The target was Sm protein F from the spider Trichonephila, a member of the Sm family, whose proteins form rings around small nuclear RNAs. The binding site lay mostly on its beta strands and their connecting loops, and the binder was a 126-residue nanobody.

Target sequence: MSTVSVPIVNPKPFLRSLVGKWVNVKLKWGLEYRGRLVISDVYMNLQLELVEEYTEKEVHGRMDKLIIRCNNVLHIHELDNEETEKIVQYWQSRGRLEK

Starting nanobody: QVQLQESGGGLVQAGGSLTLSCAVSGLTDSTGVVGWFRQAPGKEREFVAAIRWIIGATYYTDSVKGRFTISRDNAKNTVFLQMNSLKPEDTAVYYCAANSNKAPPRVYREELYDYWGQGTQVTVSS

Computed backbone of the complex, before any changes:
């Protein structure tokens, strides 16, 4: 069992607890997406909003929404306070979030 | 064996709209990217937009944000570039390009794209 990913148990309550929060989603091939989790459906597809693509500790792109199919996900976790402040400040500067 | 064919270029008046298409074959890698680049006469080729093939993430250069939209037809292996509010500065040959290497490329860097179409001319008159 990987120590860097969500354990393989019933993950549905954990994912529901993340709705509305700022998360990092790592794909199986290494790309990471950070954004606010809006929807996690019964198939555990993730809809993120206010999204940054993140690799090698750098942002490479930004998009308003992204749907990530569950079969592409390696793991998901909530951003820490510092990470959250950075992404929130960016979108606030663009008028997409309240100050 | 990735092959790319652009279509949809033409002459359009400033403020008008145009949709470019790129027919893509052979792109199956989960790290694959299709991008649009453009080259105006006497200038270097520049990044316009890109879409990651499987995940669908999209990227735009600043000068086209809000005016251009890149998308992929899920039923067909076709990428579209919808260009709205066109300006004379958008006049260029537009190239479709792709990369399917194992590492995710930085989508805006043209040297990371291995496959290129022949280009389609877009001319925006004032």

Every structure and outcome here came from computational prediction, and none was measured. Residues are numbered sequentially along each chain, without an antibody numbering scheme.

At the start, the nanobody's CDR2 loop placed I55 against target L27, Y33, L66 and I68, and A57 against M63. Its R52 and Y59 both engaged target E53, while R106 in CDR3 reached target E58 and H60. Each mutant was made from the baseline, meaning the best design so far, and compared with it.

For T58W, the predicted verdict was unfavorable. This CDR2 threonine had only grazed target R62 and M63, and with tryptophan there was no reliable model of the complex. A bulky ring may have disturbed the loop.

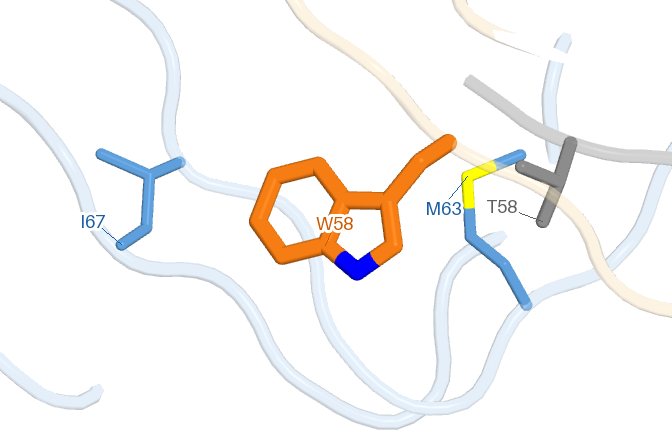
T58W near target M63 and I67, with the old side chain in gray, the new one in orange and target residues in blue. These views use one predicted model apiece and draw its polar contacts as dashes; a bond that most other predictions lack is treated as absent in the text.

Swapping in G56Y left the nanobody a weaker predicted binder. The CDR2 glycine had brushed target L66, and the mutant found no convincing placement. Glycine allows backbone shapes that other residues resist, which this turn may have needed.

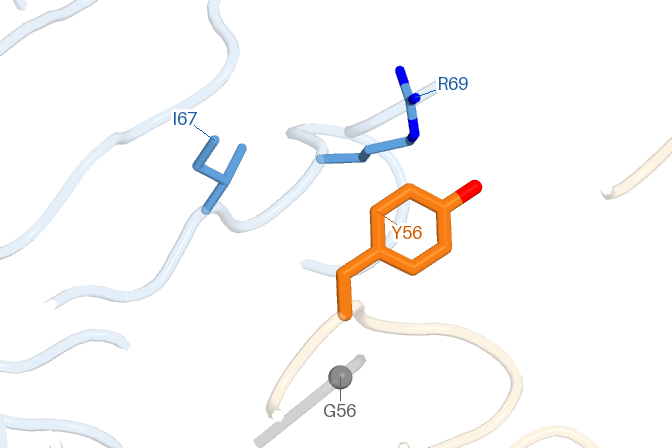
G56Y with target I67 and R69.

With R52T, the nanobody was predicted to underperform the baseline. The arginine had rested on target L31 and formed a salt bridge with E53. Threonine is short and uncharged, so it probably could replace neither contact, and the binding pose became uncertain.

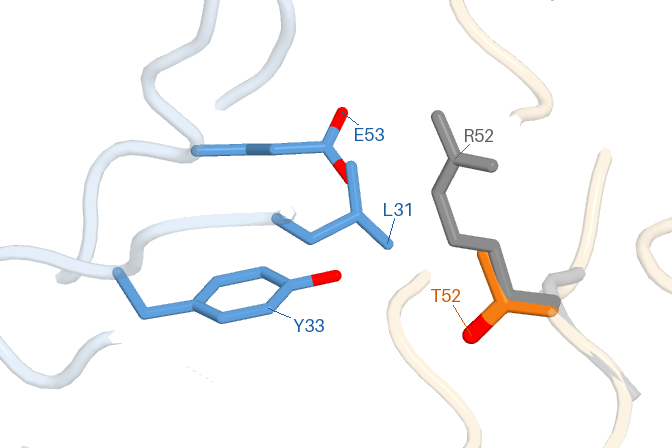
R52T laid onto the baseline's pose, with target L31, Y33 and E53.

I54S pushed predicted binding downward. This CDR2 isoleucine had made only glancing contact with target N72, yet the serine mutant had no dependable pose. So light a contact does little to explain the loss.

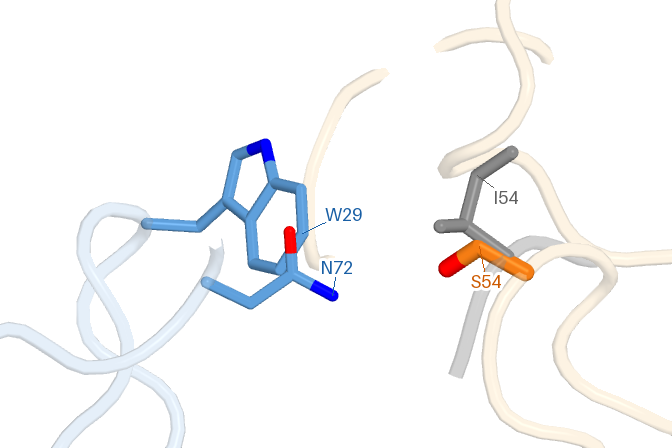
I54S with target W29 and N72.

R106K was about neutral for predicted binding. The arginine had formed a salt bridge with target E58 and both hydrogen-bonded to and packed against H60. Lysine kept only the packing, suggesting that those polar bonds added little in this design.

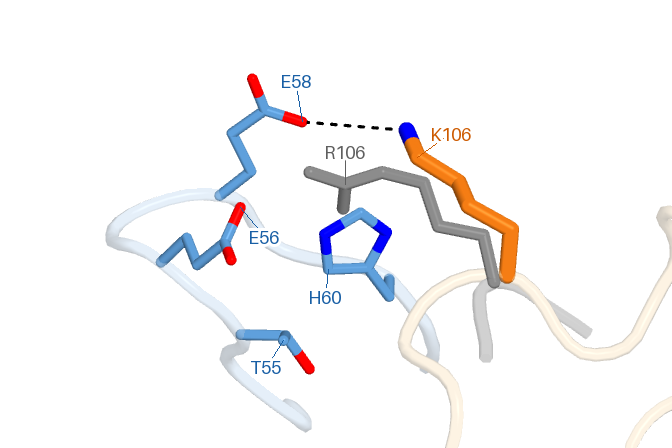
R106K with target T55, E56, E58 and H60.

For I55W, the computed verdict was unfavorable. Isoleucine had nestled against the target's hydrophobic L27, Y33, L66 and I68, whereas tryptophan yielded no trustworthy complex. The ring is hydrophobic too, but was probably too large for the space.

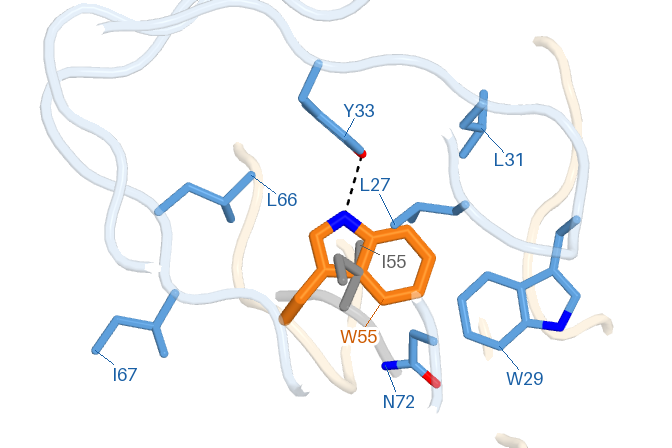
I55W with target L27, W29, L31, Y33, L66, I67 and N72.

Swapping in P104A made the nanobody a far stronger predicted binder, and this became the baseline. Neither proline nor alanine at this CDR3 position kept steady contact with the target. Elsewhere, binder K102 gained a backbone hydrogen bond to target W29, and binder I55 picked up W29 while leaving L66 and I68. Removing proline's rigid ring plausibly let the loop settle against W29.

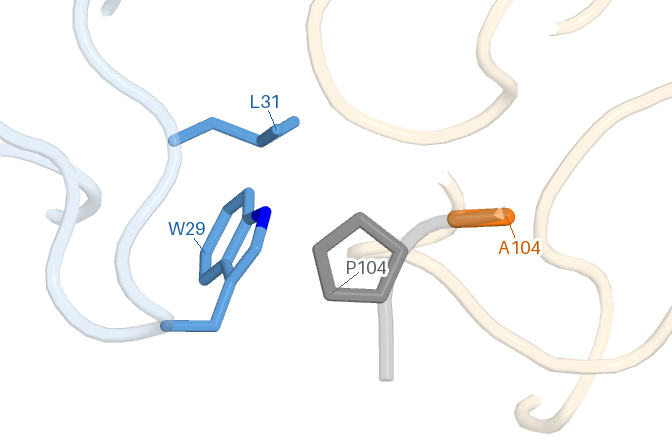
P104A with target W29 and L31.

With K102V, the nanobody was expected to trail the baseline. Like lysine, valine lay against target W29 and made the backbone hydrogen bond, so the contacts do not explain the drop. Lysine's length or positive charge may have mattered.

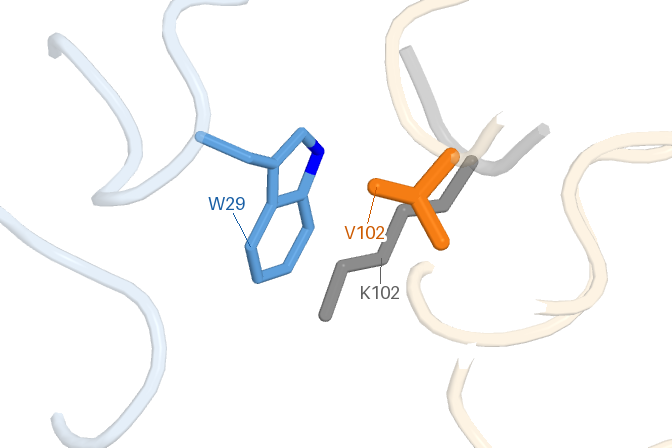
K102V with target W29.

P105G pushed modelled binding downward. The CDR3 proline had lightly touched target T55 and H60, and glycine kept only the touch on T55. With so little contact at stake, extra loop flexibility was a plausible cause.

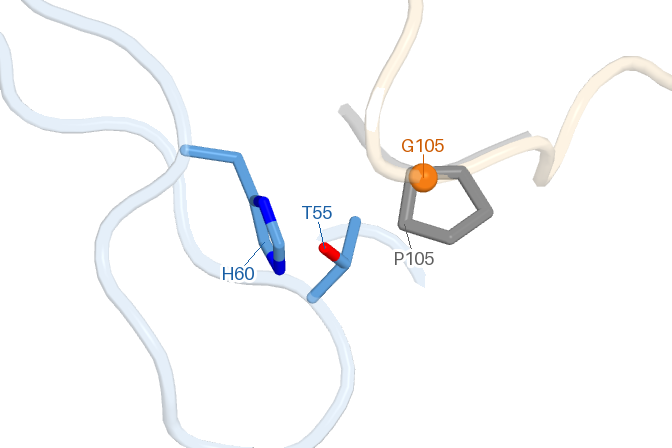
P105G with target T55 and H60.

Y59H helped predicted binding and was carried forward. Tyrosine had hydrogen-bonded to target E53 and packed against E53, G61 and M63. Histidine gave up G61 and M63 but kept both interactions with E53 and added a hydrogen bond to the backbone of H60. Binder R52 also gained packing on E53, and binder A57 on Y33 and L66. The smaller polar ring seemingly let CDR2 sit more snugly.

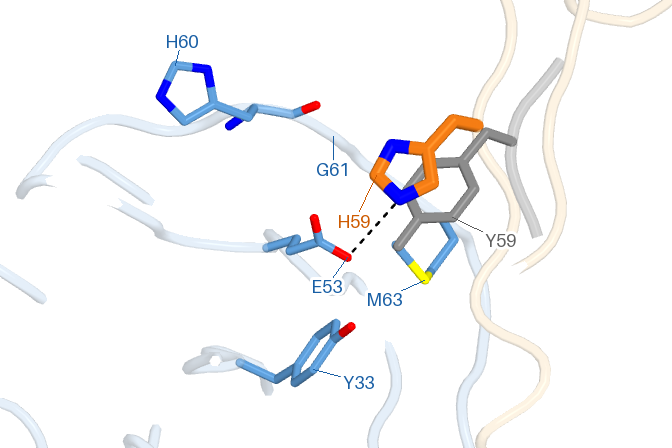
Y59H with target Y33, E53, H60, G61 and M63.

For R52Y, the predicted verdict was strongly unfavorable. Arginine had been lying against target L31 and E53 while keeping its salt bridge, and tyrosine left no credible pose. Both a small and a large neutral replacement had now fared worse, pointing to a need for a long, positive side chain.

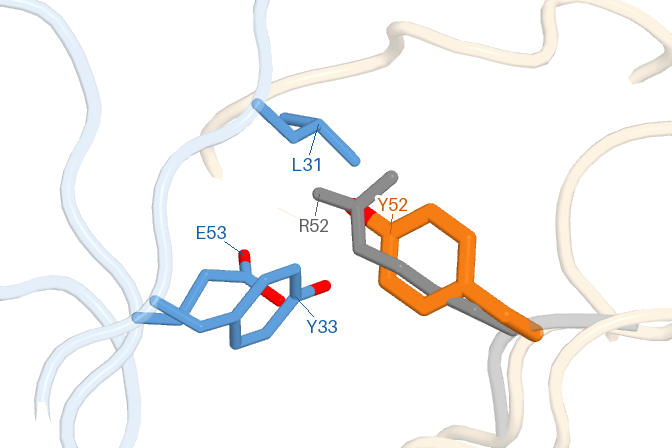
R52Y laid onto the baseline's pose, with target L31, Y33 and E53.

Swapping in Y108R gave a weaker predicted binder. This CDR3 tyrosine had packed against target H60 and hydrogen-bonded to it. Arginine made no lasting contact, and binder H59 lost its packing on E53. A flat ring with a hydroxyl apparently suited H60 better than a flexible, charged chain.

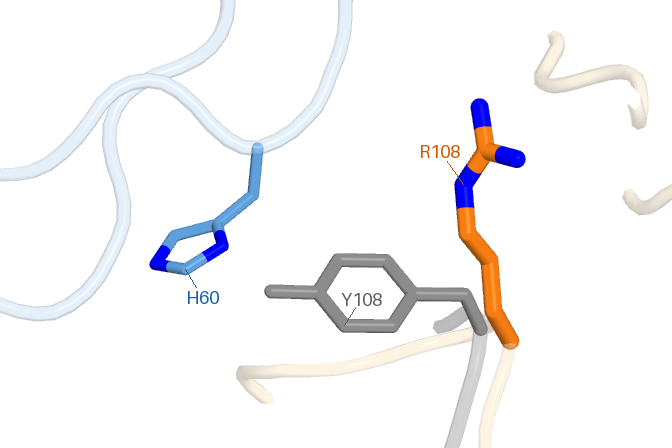
Y108R with target H60.

With H59N, the nanobody was predicted to track the baseline closely, so histidine stayed. Asparagine lost the contacts with target E53 but kept the hydrogen bond to the H60 backbone. Binder R52 traded its packing on E53 for a hydrogen bond to Y33. Histidine and asparagine shared a backbone bond that tyrosine had lacked, hinting that it was the useful feature.

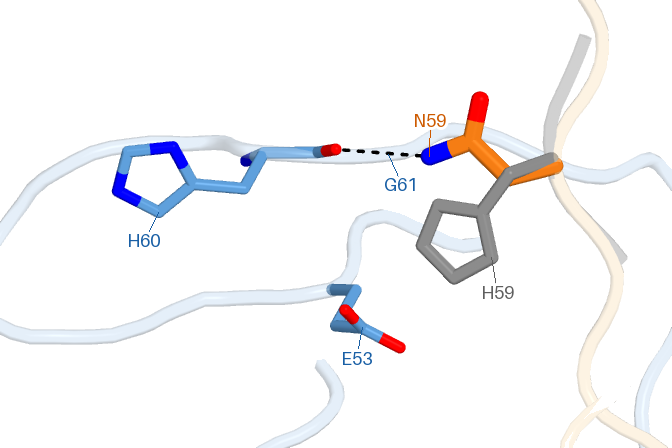
H59N with target E53, H60 and G61.

K102D pushed expected binding downward. Aspartate still touched and hydrogen-bonded to target W29, and binder I55 regained I68. However, binder H59 lost its packing on E53, R106 lost a salt bridge it had by then formed with E56, and Y108 lost its hydrogen bond to H60. A negative charge may have been unwelcome on this glutamate-bearing face, and as with valine, lysine's length and positive charge were gone.

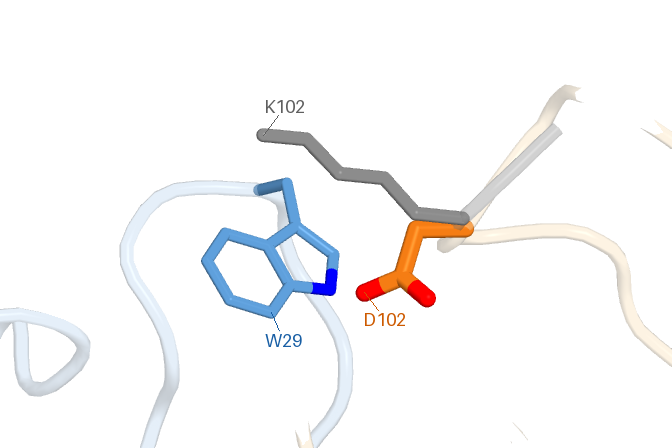
K102D with target W29.

A57F helped predicted binding and joined the baseline. Alanine had touched target Y33, M63 and L66. Phenylalanine kept those and extended to V51, E53, G61 and R62, although binder H59 lost its packing on E53. The ring appeared to fill a partly hydrophobic surface that a methyl group had left mostly uncovered.

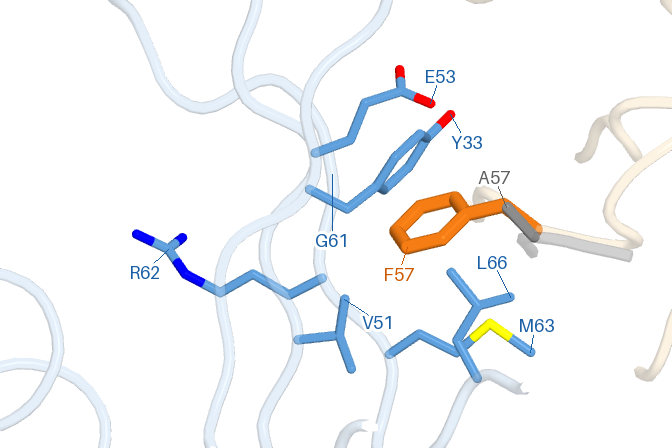
A57F with target Y33, V51, E53, G61, R62, M63 and L66.

For F57L, the modelled verdict was strongly unfavorable. Leucine still met target Y33, E53, M63 and L66, but fell short of V51, G61 and R62. Hydrophobicity alone seemed insufficient, with the ring's reach and flat shape the likely advantage.

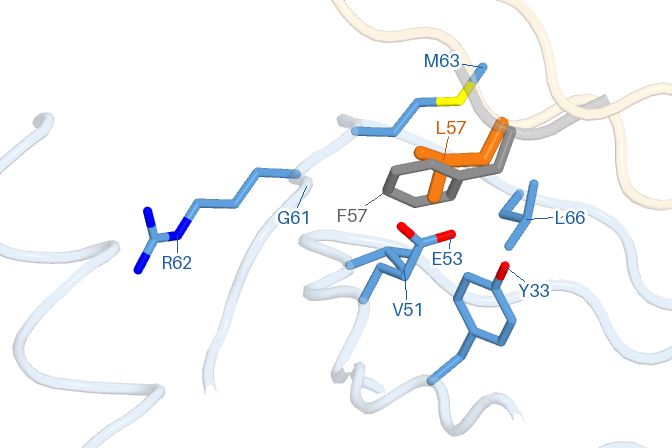
F57L with target Y33, V51, E53, G61, R62, M63 and L66.

Swapping in P105V left predicted binding about the same, and proline stayed. Proline had by now settled against target E56, whereas valine leaned on H60, and binder Y108 lost its hydrogen bond to that residue. Valine restricts the backbone more than glycine does, which may be why it was tolerated when glycine had not been.

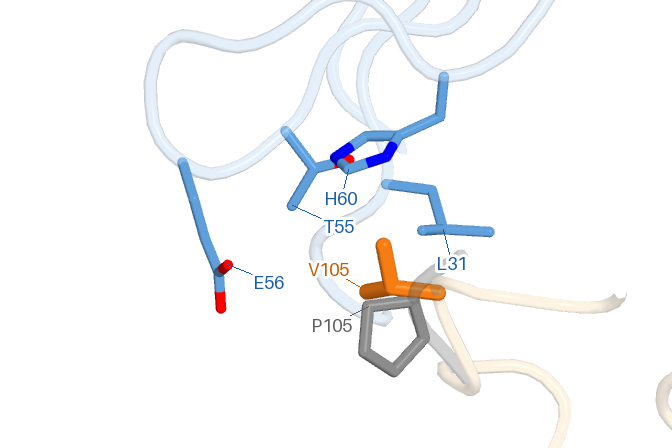
P105V with target L31, T55, E56 and H60.

The best design overall combined A57F+Y59H+P104A. It was predicted to bind far better than the starting nanobody, and its interface was modelled with confidence.

Final nanobody: QVQLQESGGGLVQAGGSLTLSCAVSGLTDSTGVVGWFRQAPGKEREFVAAIRWIIGFTHYTDSVKGRFTISRDNAKNTVFLQMNSLKPEDTAVYYCAANSNKAAPRVYREELYDYWGQGTQVTVSS

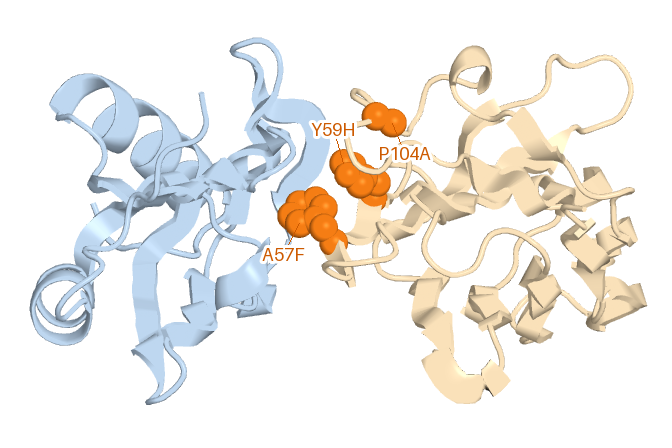
The final complex, with the target in pale blue, the binder in pale orange and the side chains that differ from the start as orange spheres.

So what does this target want from a binder? In CDR2, the predictions favor arginine at 52 to pair with target E53, and isoleucines at 54 and 55 against target W29 and the L27/Y33 patch, respectively. They favor an aromatic ring at 57 to cover the surface around target Y33, V51, M63 and L66. At 59, they favor a compact polar residue, histidine or asparagine, that can bond to the backbone of target H60.

In CDR3, they favor lysine at 102, lying with binder A103 against target W29, and alanine over proline at 104, even though that position made no steady contact. Proline or valine suited 105, and tyrosine at 108 supplied a hydrogen bond to target H60. Arginine at 106 ended up paired with target E56, though lysine had done about as well in the starting design.

The predictions argue against large aromatics at binder positions 55, 56 and 58, neutral replacements at 52, serine at 54 and leucine at 57. They also disfavor valine or aspartate at 102, glycine at 105 and arginine at 108. Added bulk paid off only at 57, where the target appeared to have room for it.